# Side-chain requirements for a minibinder against a Zymoseptoria SnoaL-like protein

A surface that mixes exposed hydrophobic side chains with charged ones poses a chemical problem: a binder must cover the former without stranding the latter away from water or a partner. The site on this Zymoseptoria SnoaL-like domain-containing protein was such a surface, built from β-strands and flanking loops.

Target sequence: MSKSKASPPQGKTSKVDEPGTSPPSPDISTEELTAMLIKIGHAGMKALNNRDWNGRDDDQNFHKLLSPEFRVRFWNNPKGLSMAENAKWMREFVLEKYPEHRVEVIQVTPKVFEKEGTAVMYTECDEHNAPPGVVTRVIYEFKWRKEEDGWRCFHMSSMRAFQ

Starting 80-residue minibinder: SKIKLITVKDLEKILDEDKYDDFYMTDIGNLALVTIKGDKVTIKIRNNKDPEKDEEVEIDKDELKEYIKKFENFQVILLE

The predicted pose of the binder on its target:
């Protein structure tokens, strides 16, 4: 066990500066936002691999970073899905059929449009075992905007997946 | 194994190289998939907020350079 896991005592609420605990501040610099988006991209795929559909993993809760208007629009679903509907679809049509499905993050590439208050995040992944023994390179696109209480993701789509 | 993010102006310069069978174009509200098969190109455009605004267009390949000019402010995503 790593001895560095011990937290120092604190007289206030312990707040870990982790991706997924609160939206990035609306005052965040472009450089800091870019770094945080990279961490968030990794954390989001980790949550999928852990089958964390309800955001119970307090360290990496991508769900807390979603806009109320958030939609997932894959090419095989022209109407789009809420996060809950997407999770249901993934469970019923992918993960029950392919329980060993895993996503390996290859690279996260954010681009911040500072003047517009928007950003895009590309997550290059290898999706494993859907079907078993197959590896498919896919890219997910996440669109972000500065909202009143911080930066939030409002749209997700895919490239070369779910077409 | 990596994506390449370019402008539409840069895309116009490389379309003659015939290196890409597909690529994407996106702005904050839209995502378009361009698919090239022989002399035909299909462009599927998804509107993030309103599926009724989605479009699908088929054009001849020699029209593609002119067609993409209406997307001049989009980001192009090349999948290499």
């Amino acid at each position: 066990m790593s001895k560095s896991k011990a937290s120092p005592p604190q007289g206030k609420t312990s707040k870990v500066d982790e991706p997924g605990t609160s939206p990035p501040s609306p005052d965040i610099s472009t450089e800091e936002l870019t770094a945080m988006l990279i961490k968030i991209g990794h954390a989001g795929m980790k949550a999928l691999n852990n089958r964390d559909w309800n955001g119970r993993d307090d360290d990496q809760n991508f769900h807390k970073l979603l806009s109320p208007e958030f939609r997932v629009r894959f090419w095989n679903n022209p109407k789009g899905l809420s996060m809950a509907e997407n999770a249901k679809w993934m469970r019923e049509f992918v993960l029950e059929k392919y329980p060993e499905h895993r996503v390996e993050v290859i690279q996260v590439t954010p681009k911040v449009f500072e003047k517009e208050g928007t950003a895009v995040m590309y997550t290059e992944c290898d999706e494993h075992n859907a079907p078993p023994g197959v590896v498919t390179r896919v890219i997910y696109e996440f669109k972000w905007r500065k909202e009143e209480d911080g930066w939030r993701c409002f749209h997700m789509s895919s490239m070369r997946a779910f077409q | 194994s990596k994506i390449k993010l370019i402008t539409v102006k840069d895309l116009e310069k490389i379309l003659d190289e015939d290196k890409y069978d597909d690529f994407y174009m996106t702005d904050i509200g839209n995502l378009a998939l361009v698919t090239i098969k022989g002399d035909k190109v299909t462009i599927k455009i998804r509107n993030n907020k309103d599926p009724e605004k989605d479009e699908e267009v088929e054009i001849d390949k020699d029209e593609l350079k002119e067609y993409i000019k209406k997307f001049e402010n989009f980001q192009v995503i090349l999948l290499e």

All structures and binding outcomes described here were computed rather than measured. Each mutant was made from the current lead, the best design at that point.

## 1. D22G

With D22G engineered into the starting binder, the target was predicted to find it a tighter partner. This strand 2 position gave up a salt bridge to target R160, and binder Y24 lost a hydrogen bond to target Q163, but binder D21, Y24 and L33 all settled against target F162. Removing the side chain probably made room for that ring. The mutant became the current lead.

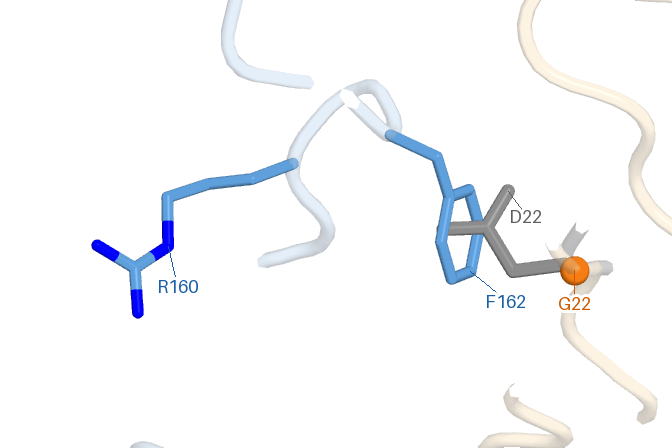
D22G is shown with the old side chain gray, the new residue orange, and target R160 and F162 blue. Throughout, dashed lines are the polar contacts of just the one model drawn; some don't hold up in repeat predictions, and the text doesn't count them.

## 2. G22E

Next to the current lead, G22E was predicted to bind worse. Glutamate only grazed target R160, and the newly acquired packing around target F162 disappeared. Covering the ring seemed worth more than offering an acid to the arginine.

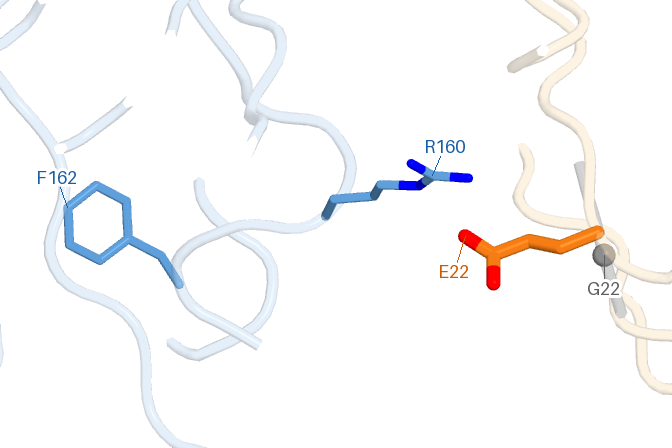
G22E is shown with target R160 and F162.

## 3. R46W

Benchmarked against the current lead, R46W ranked lower for predicted binding. Tryptophan still lay against target R73 and W75 and removed a close approach of positive charges, but it forfeited hydrogen bonds to the backbone of target F74, W75 and N77. Those bonds apparently outweighed the repulsion.

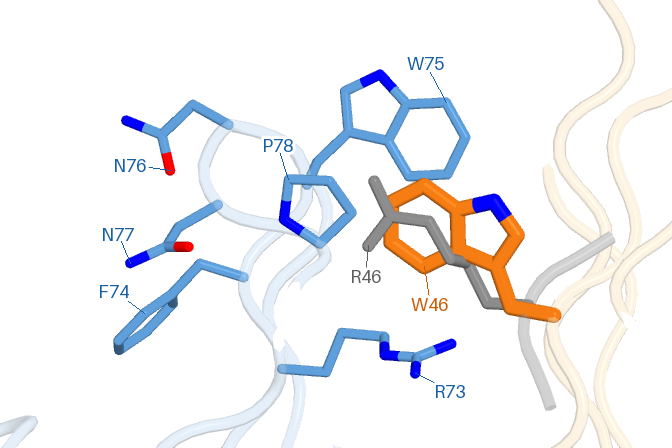
R46W is shown beside target residues R73 to P78.

## 4. L33G

L33G was computed to be severely detrimental to binding. Leucine on strand 3 had contacted target W75 and F162, and without it no reliable complex emerged. Glycine presumably left these rings uncovered and may also have weakened the strand.

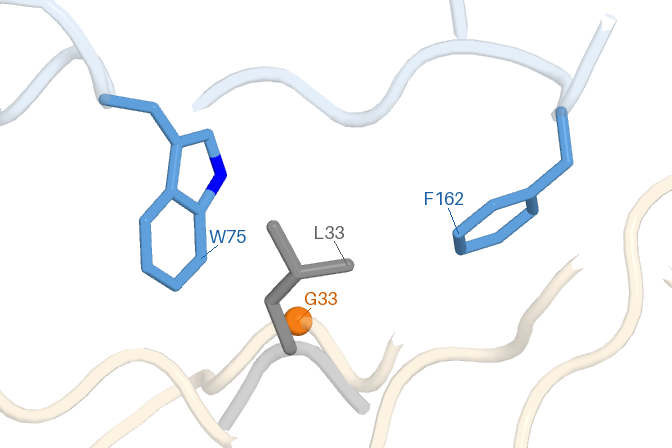
L33G is overlaid on the lead's pose near target W75 and F162.

## 5. I28F

Introducing I28F gave the target a far looser predicted partner. Like isoleucine, phenylalanine in this loop rested against target T118 and F154, and its backbone added a hydrogen bond to target K143. The contacts did not explain the loss.

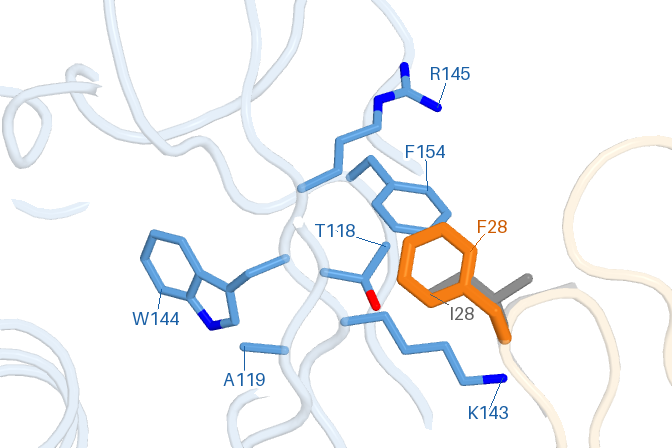
I28F is shown with target T118, K143 and F154.

## 6. D21E, I28H, A32D and T35I

The mutant combining D21E, I28H, A32D and T35I was expected to bind far worse than the current lead. It could not be placed with confidence. Histidine replaced a hydrophobic contact with target T118 and F154, and aspartate put charge where alanine had skimmed target W75, while binder positions 21 and 35 had bordered target F162. No single change could be blamed.

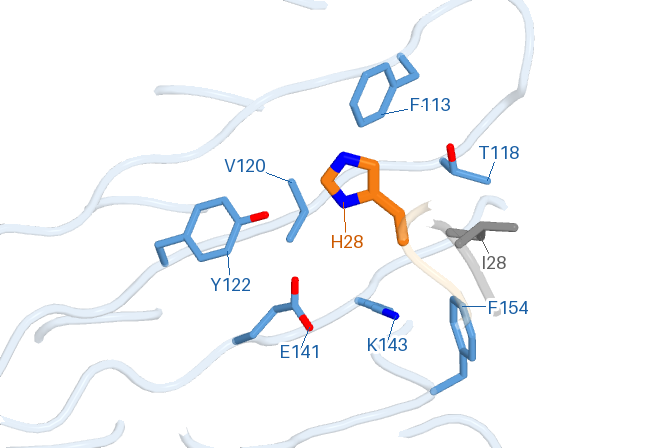
I28H is overlaid on the lead's pose near target T118, K143 and F154.

## 7. Y20F, L33F, R46H and N48E

Together, Y20F, L33F, R46H and N48E ranked far below the current lead for predicted binding, and the binding mode was uncertain. Binder Y20 had made no persistent contact, but L33 had met target W75 and F162, binder R46 had bonded to the target backbone, and binder N48 to target H155. Disturbing any of these could have contributed.

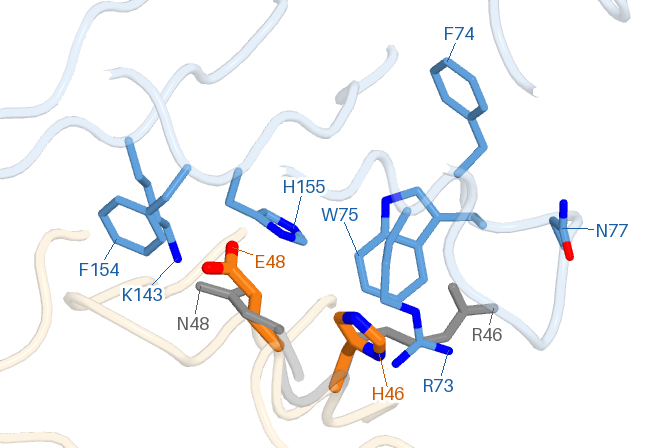
R46H and N48E are overlaid on the lead's pose near target R73, W75 and H155.

## 8. L31Y

Relative to the current lead, L31Y was modelled as detrimental to binding. Tyrosine on strand 3 kept leucine's contact with target W75, reached target H155 and S157, and bonded to the backbone of target R73. However, binder T26 and R46 lost hydrogen bonds to target K143 and N77, respectively, suggesting that the ring displaced useful neighbours.

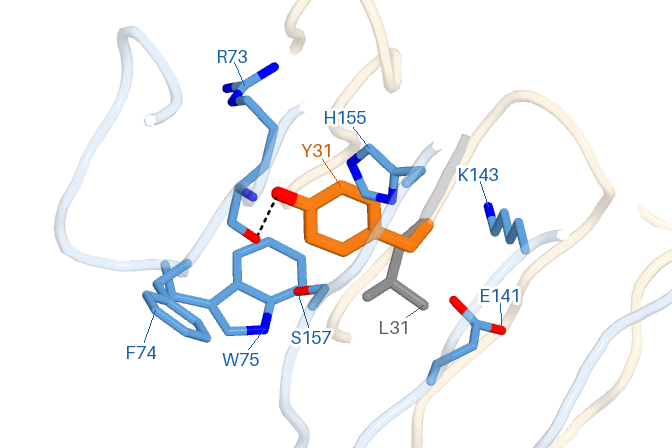
L31Y is shown with target R73, W75, H155 and S157.

## 9. D27N, L33M, P51E and L79T

With D27N, L33M, P51E and L79T installed, the binder became a tighter predicted partner. Binder N27 and M33 preserved their predecessors' contacts. Binder E51 exchanged proline's contact with target R73 for a salt bridge to target R71 and a hydrogen bond to the target G80 backbone. Binder T79 shed packing against target M159 and R160 but bonded to the target F162 backbone. These polar loop contacts plausibly helped, although none was isolated. All four changes were carried forward.

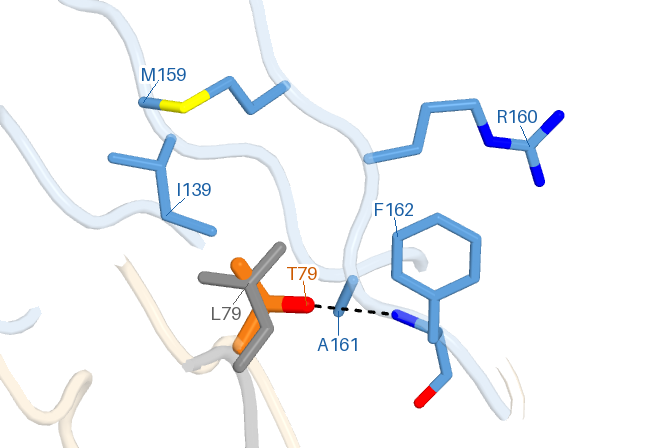
L79T is shown with target I139 and M159 to F162.

## 10. L5A, D21K, F23L and Y24R

Compared with the new lead, the L5A, D21K, F23L and Y24R mutant was predicted to bind far worse. No dependable arrangement was found. Binder L5 had covered target Y122, and binder Y24 had lain against target W75, M159 and F162, with binder D21 and F23 also near that last ring. Trimming one hydrophobic contact and adding positive charge at another may both have hurt.

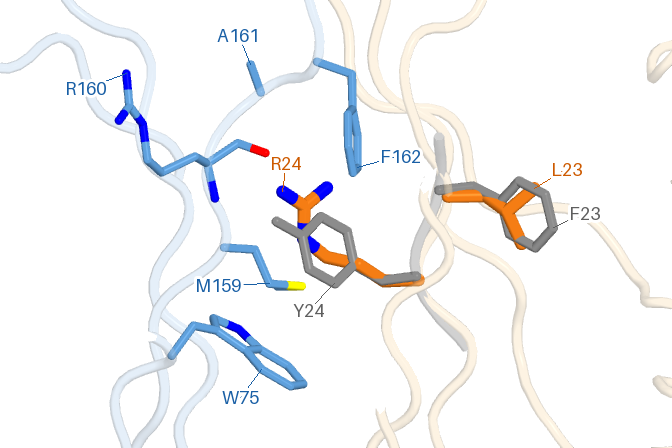
Y24R and F23L are overlaid on the lead's pose near target W75, M159 and F162.

## 11. G22V, Y24E, L31N and N48E

The combination of G22V, Y24E, L31N and N48E ranked far lower for computed binding. Binder V22 met target A161, binder N31 bonded to target E141 and K143, and binder E48 paired with target R73. Yet binder positions 21 and 24 lost target F162, and position 31 lost target M159. New polar contacts seemingly could not replace hydrophobic coverage, though individual effects remained unresolved.

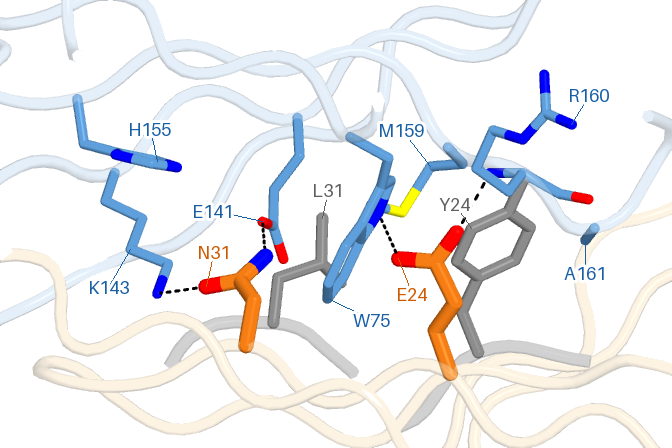
Y24E and L31N are shown with target W75, E141, K143 and M159.

## 12. F23Y

F23Y was expected to be highly detrimental to binding. Phenylalanine on strand 2 had only brushed target F162, yet adding a hydroxyl left no credible complex. That marginal contact did not account for the result; the binder's own fold may have suffered.

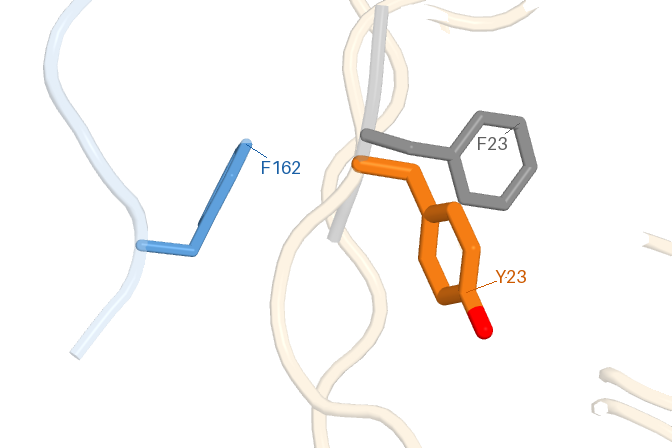
F23Y is overlaid on the lead's pose near target F162.

## 13. I3L, E51D, D54S and E80R

Engineering in I3L, E51D, D54S and E80R produced a much looser predicted partner, whose position was uncertain. Binder I3 had nestled against target Y122, E124 and I139, and binder E80 against target F162. Binder E51 and D54 had formed salt bridges to target R71 and R73. Shortening or removing acids beside arginines was one possible cause among several.

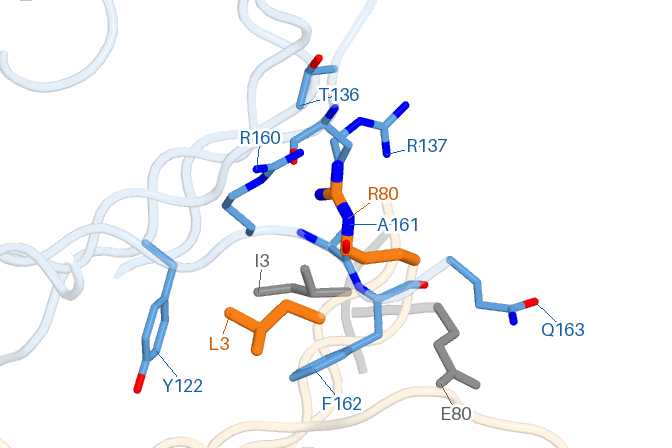
I3L and E80R are overlaid on the lead's pose near target Y122, R137 and F162.

## 14. N30A

Next to the current lead, N30A was modelled as binding far worse. This strand 3 residue lost its backbone hydrogen bond to target K143 and instead met target F74 and W75, while binder E51 lost its salt bridge. Because alanine retains the same backbone groups, the exchange suggested that the binder had shifted, perhaps because asparagine had supported the adjacent turn.

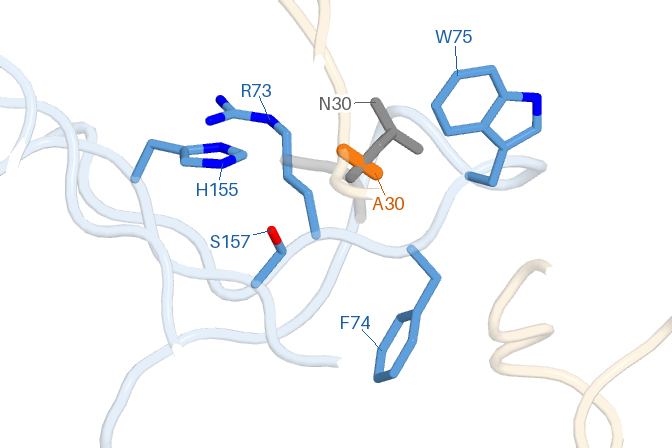
N30A is shown near target F74 and W75, with the old binder overlaid on the new pose.

## 15. L31W

Set against the current lead, L31W ranked lower for predicted binding. Tryptophan retained target W75 but traded target M159 for S157. Binder R46 lost its bond to the target F74 backbone, although binder K49 gained a salt bridge to target E69. As with tyrosine, a large ring seemed to unsettle nearby hydrogen bonds.

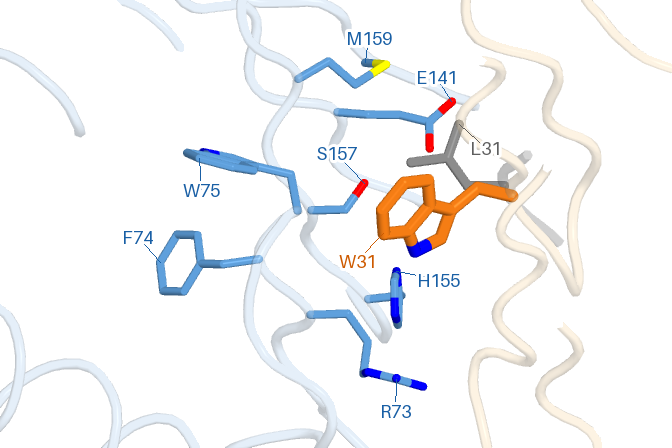
L31W is shown with target W75, S157 and M159.

## 16. Y24I, G29W, K44V and K49D

Jointly, Y24I, G29W, K44V and K49D were predicted to be strongly detrimental. Binder positions 24 and 44 both lost target W75, and isoleucine could not reproduce tyrosine's bond to the target R160 backbone. Binder W29 and D49 made only glancing contacts. Uncovering the target tryptophan was a plausible but untested explanation.

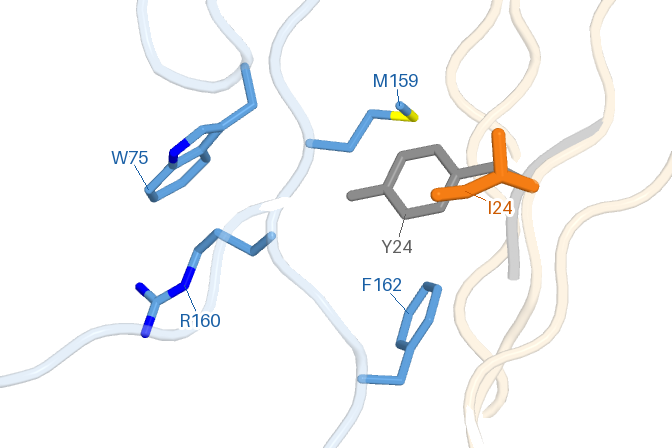
Y24I is shown with target W75, M159, R160 and F162.

## 17. Q75L

With Q75L in place, the target was predicted to find the binder a tighter partner. Glutamine on strand 6 had hydrogen-bonded to target K111 and Y122; leucine instead leaned against that lysine, probably along its aliphatic stem. Binder N48 and T79 gained hydrogen bonds to target R71 and R160, and binder K49 paired with target E69, so the benefit may have been partly indirect. The change was retained.

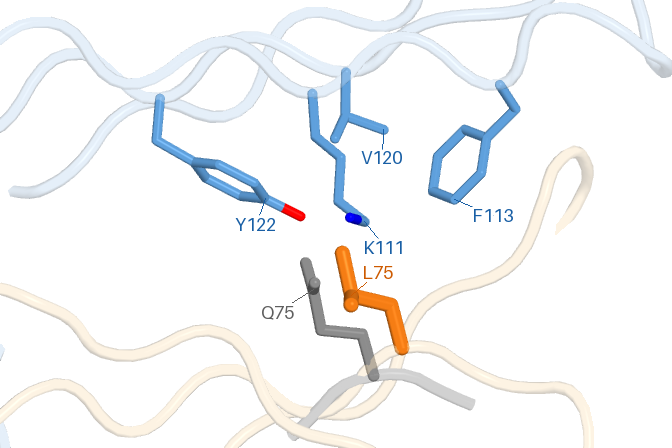
Q75L is shown with target K111, F113, V120 and Y122.

## The final design and the target's preferences

The best design, mutant 17, carried D22G, D27N, L33M, P51E, Q75L and L79T. Its interface was confidently modelled, and it was predicted to bind far better than the starting binder.

Final sequence: SKIKLITVKDLEKILDEDKYDGFYMTNIGNLAMVTIKGDKVTIKIRNNKDEEKDEEVEIDKDELKEYIKKFENFLVILTE

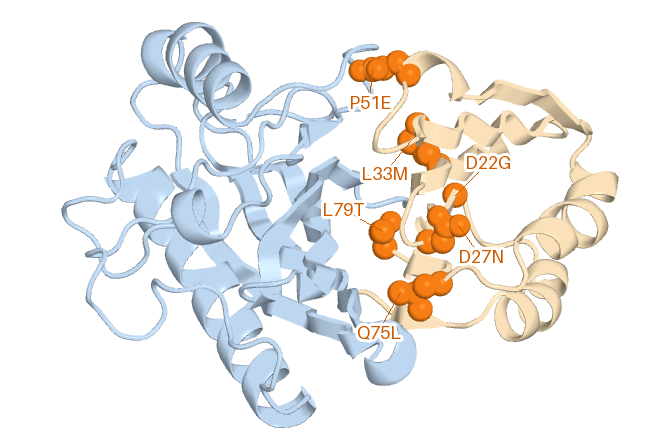
The final complex is shown with the target pale blue, the binder pale orange, and side chains differing from the start as orange spheres.

The predictions favored hydrophobic coverage of target W75, M159 and F162, supplied by binder tyrosine at 24, leucine at 31 and leucine or methionine at 33, with glycine at 22 apparently leaving room. Aliphatic binder residues I3, L5, L75 and I77 covered the region around target K111 and Y122, while binder I28 suited target T118 and F154.

Around these patches, the predictions favored binder R46 bonding to the target backbone. The best design also kept binder T26 bonded to target E141 and K143, binder N48 to target H155, and acids at 51 and 54 facing target R71 and R73, although these were never tested singly. In the binder, the predictions disfavored acids at 22, larger aromatic residues at 28, 31 and 46, glycine at 33, tyrosine at 23 and alanine at 30. Extra contacts alone did not ensure better predicted binding.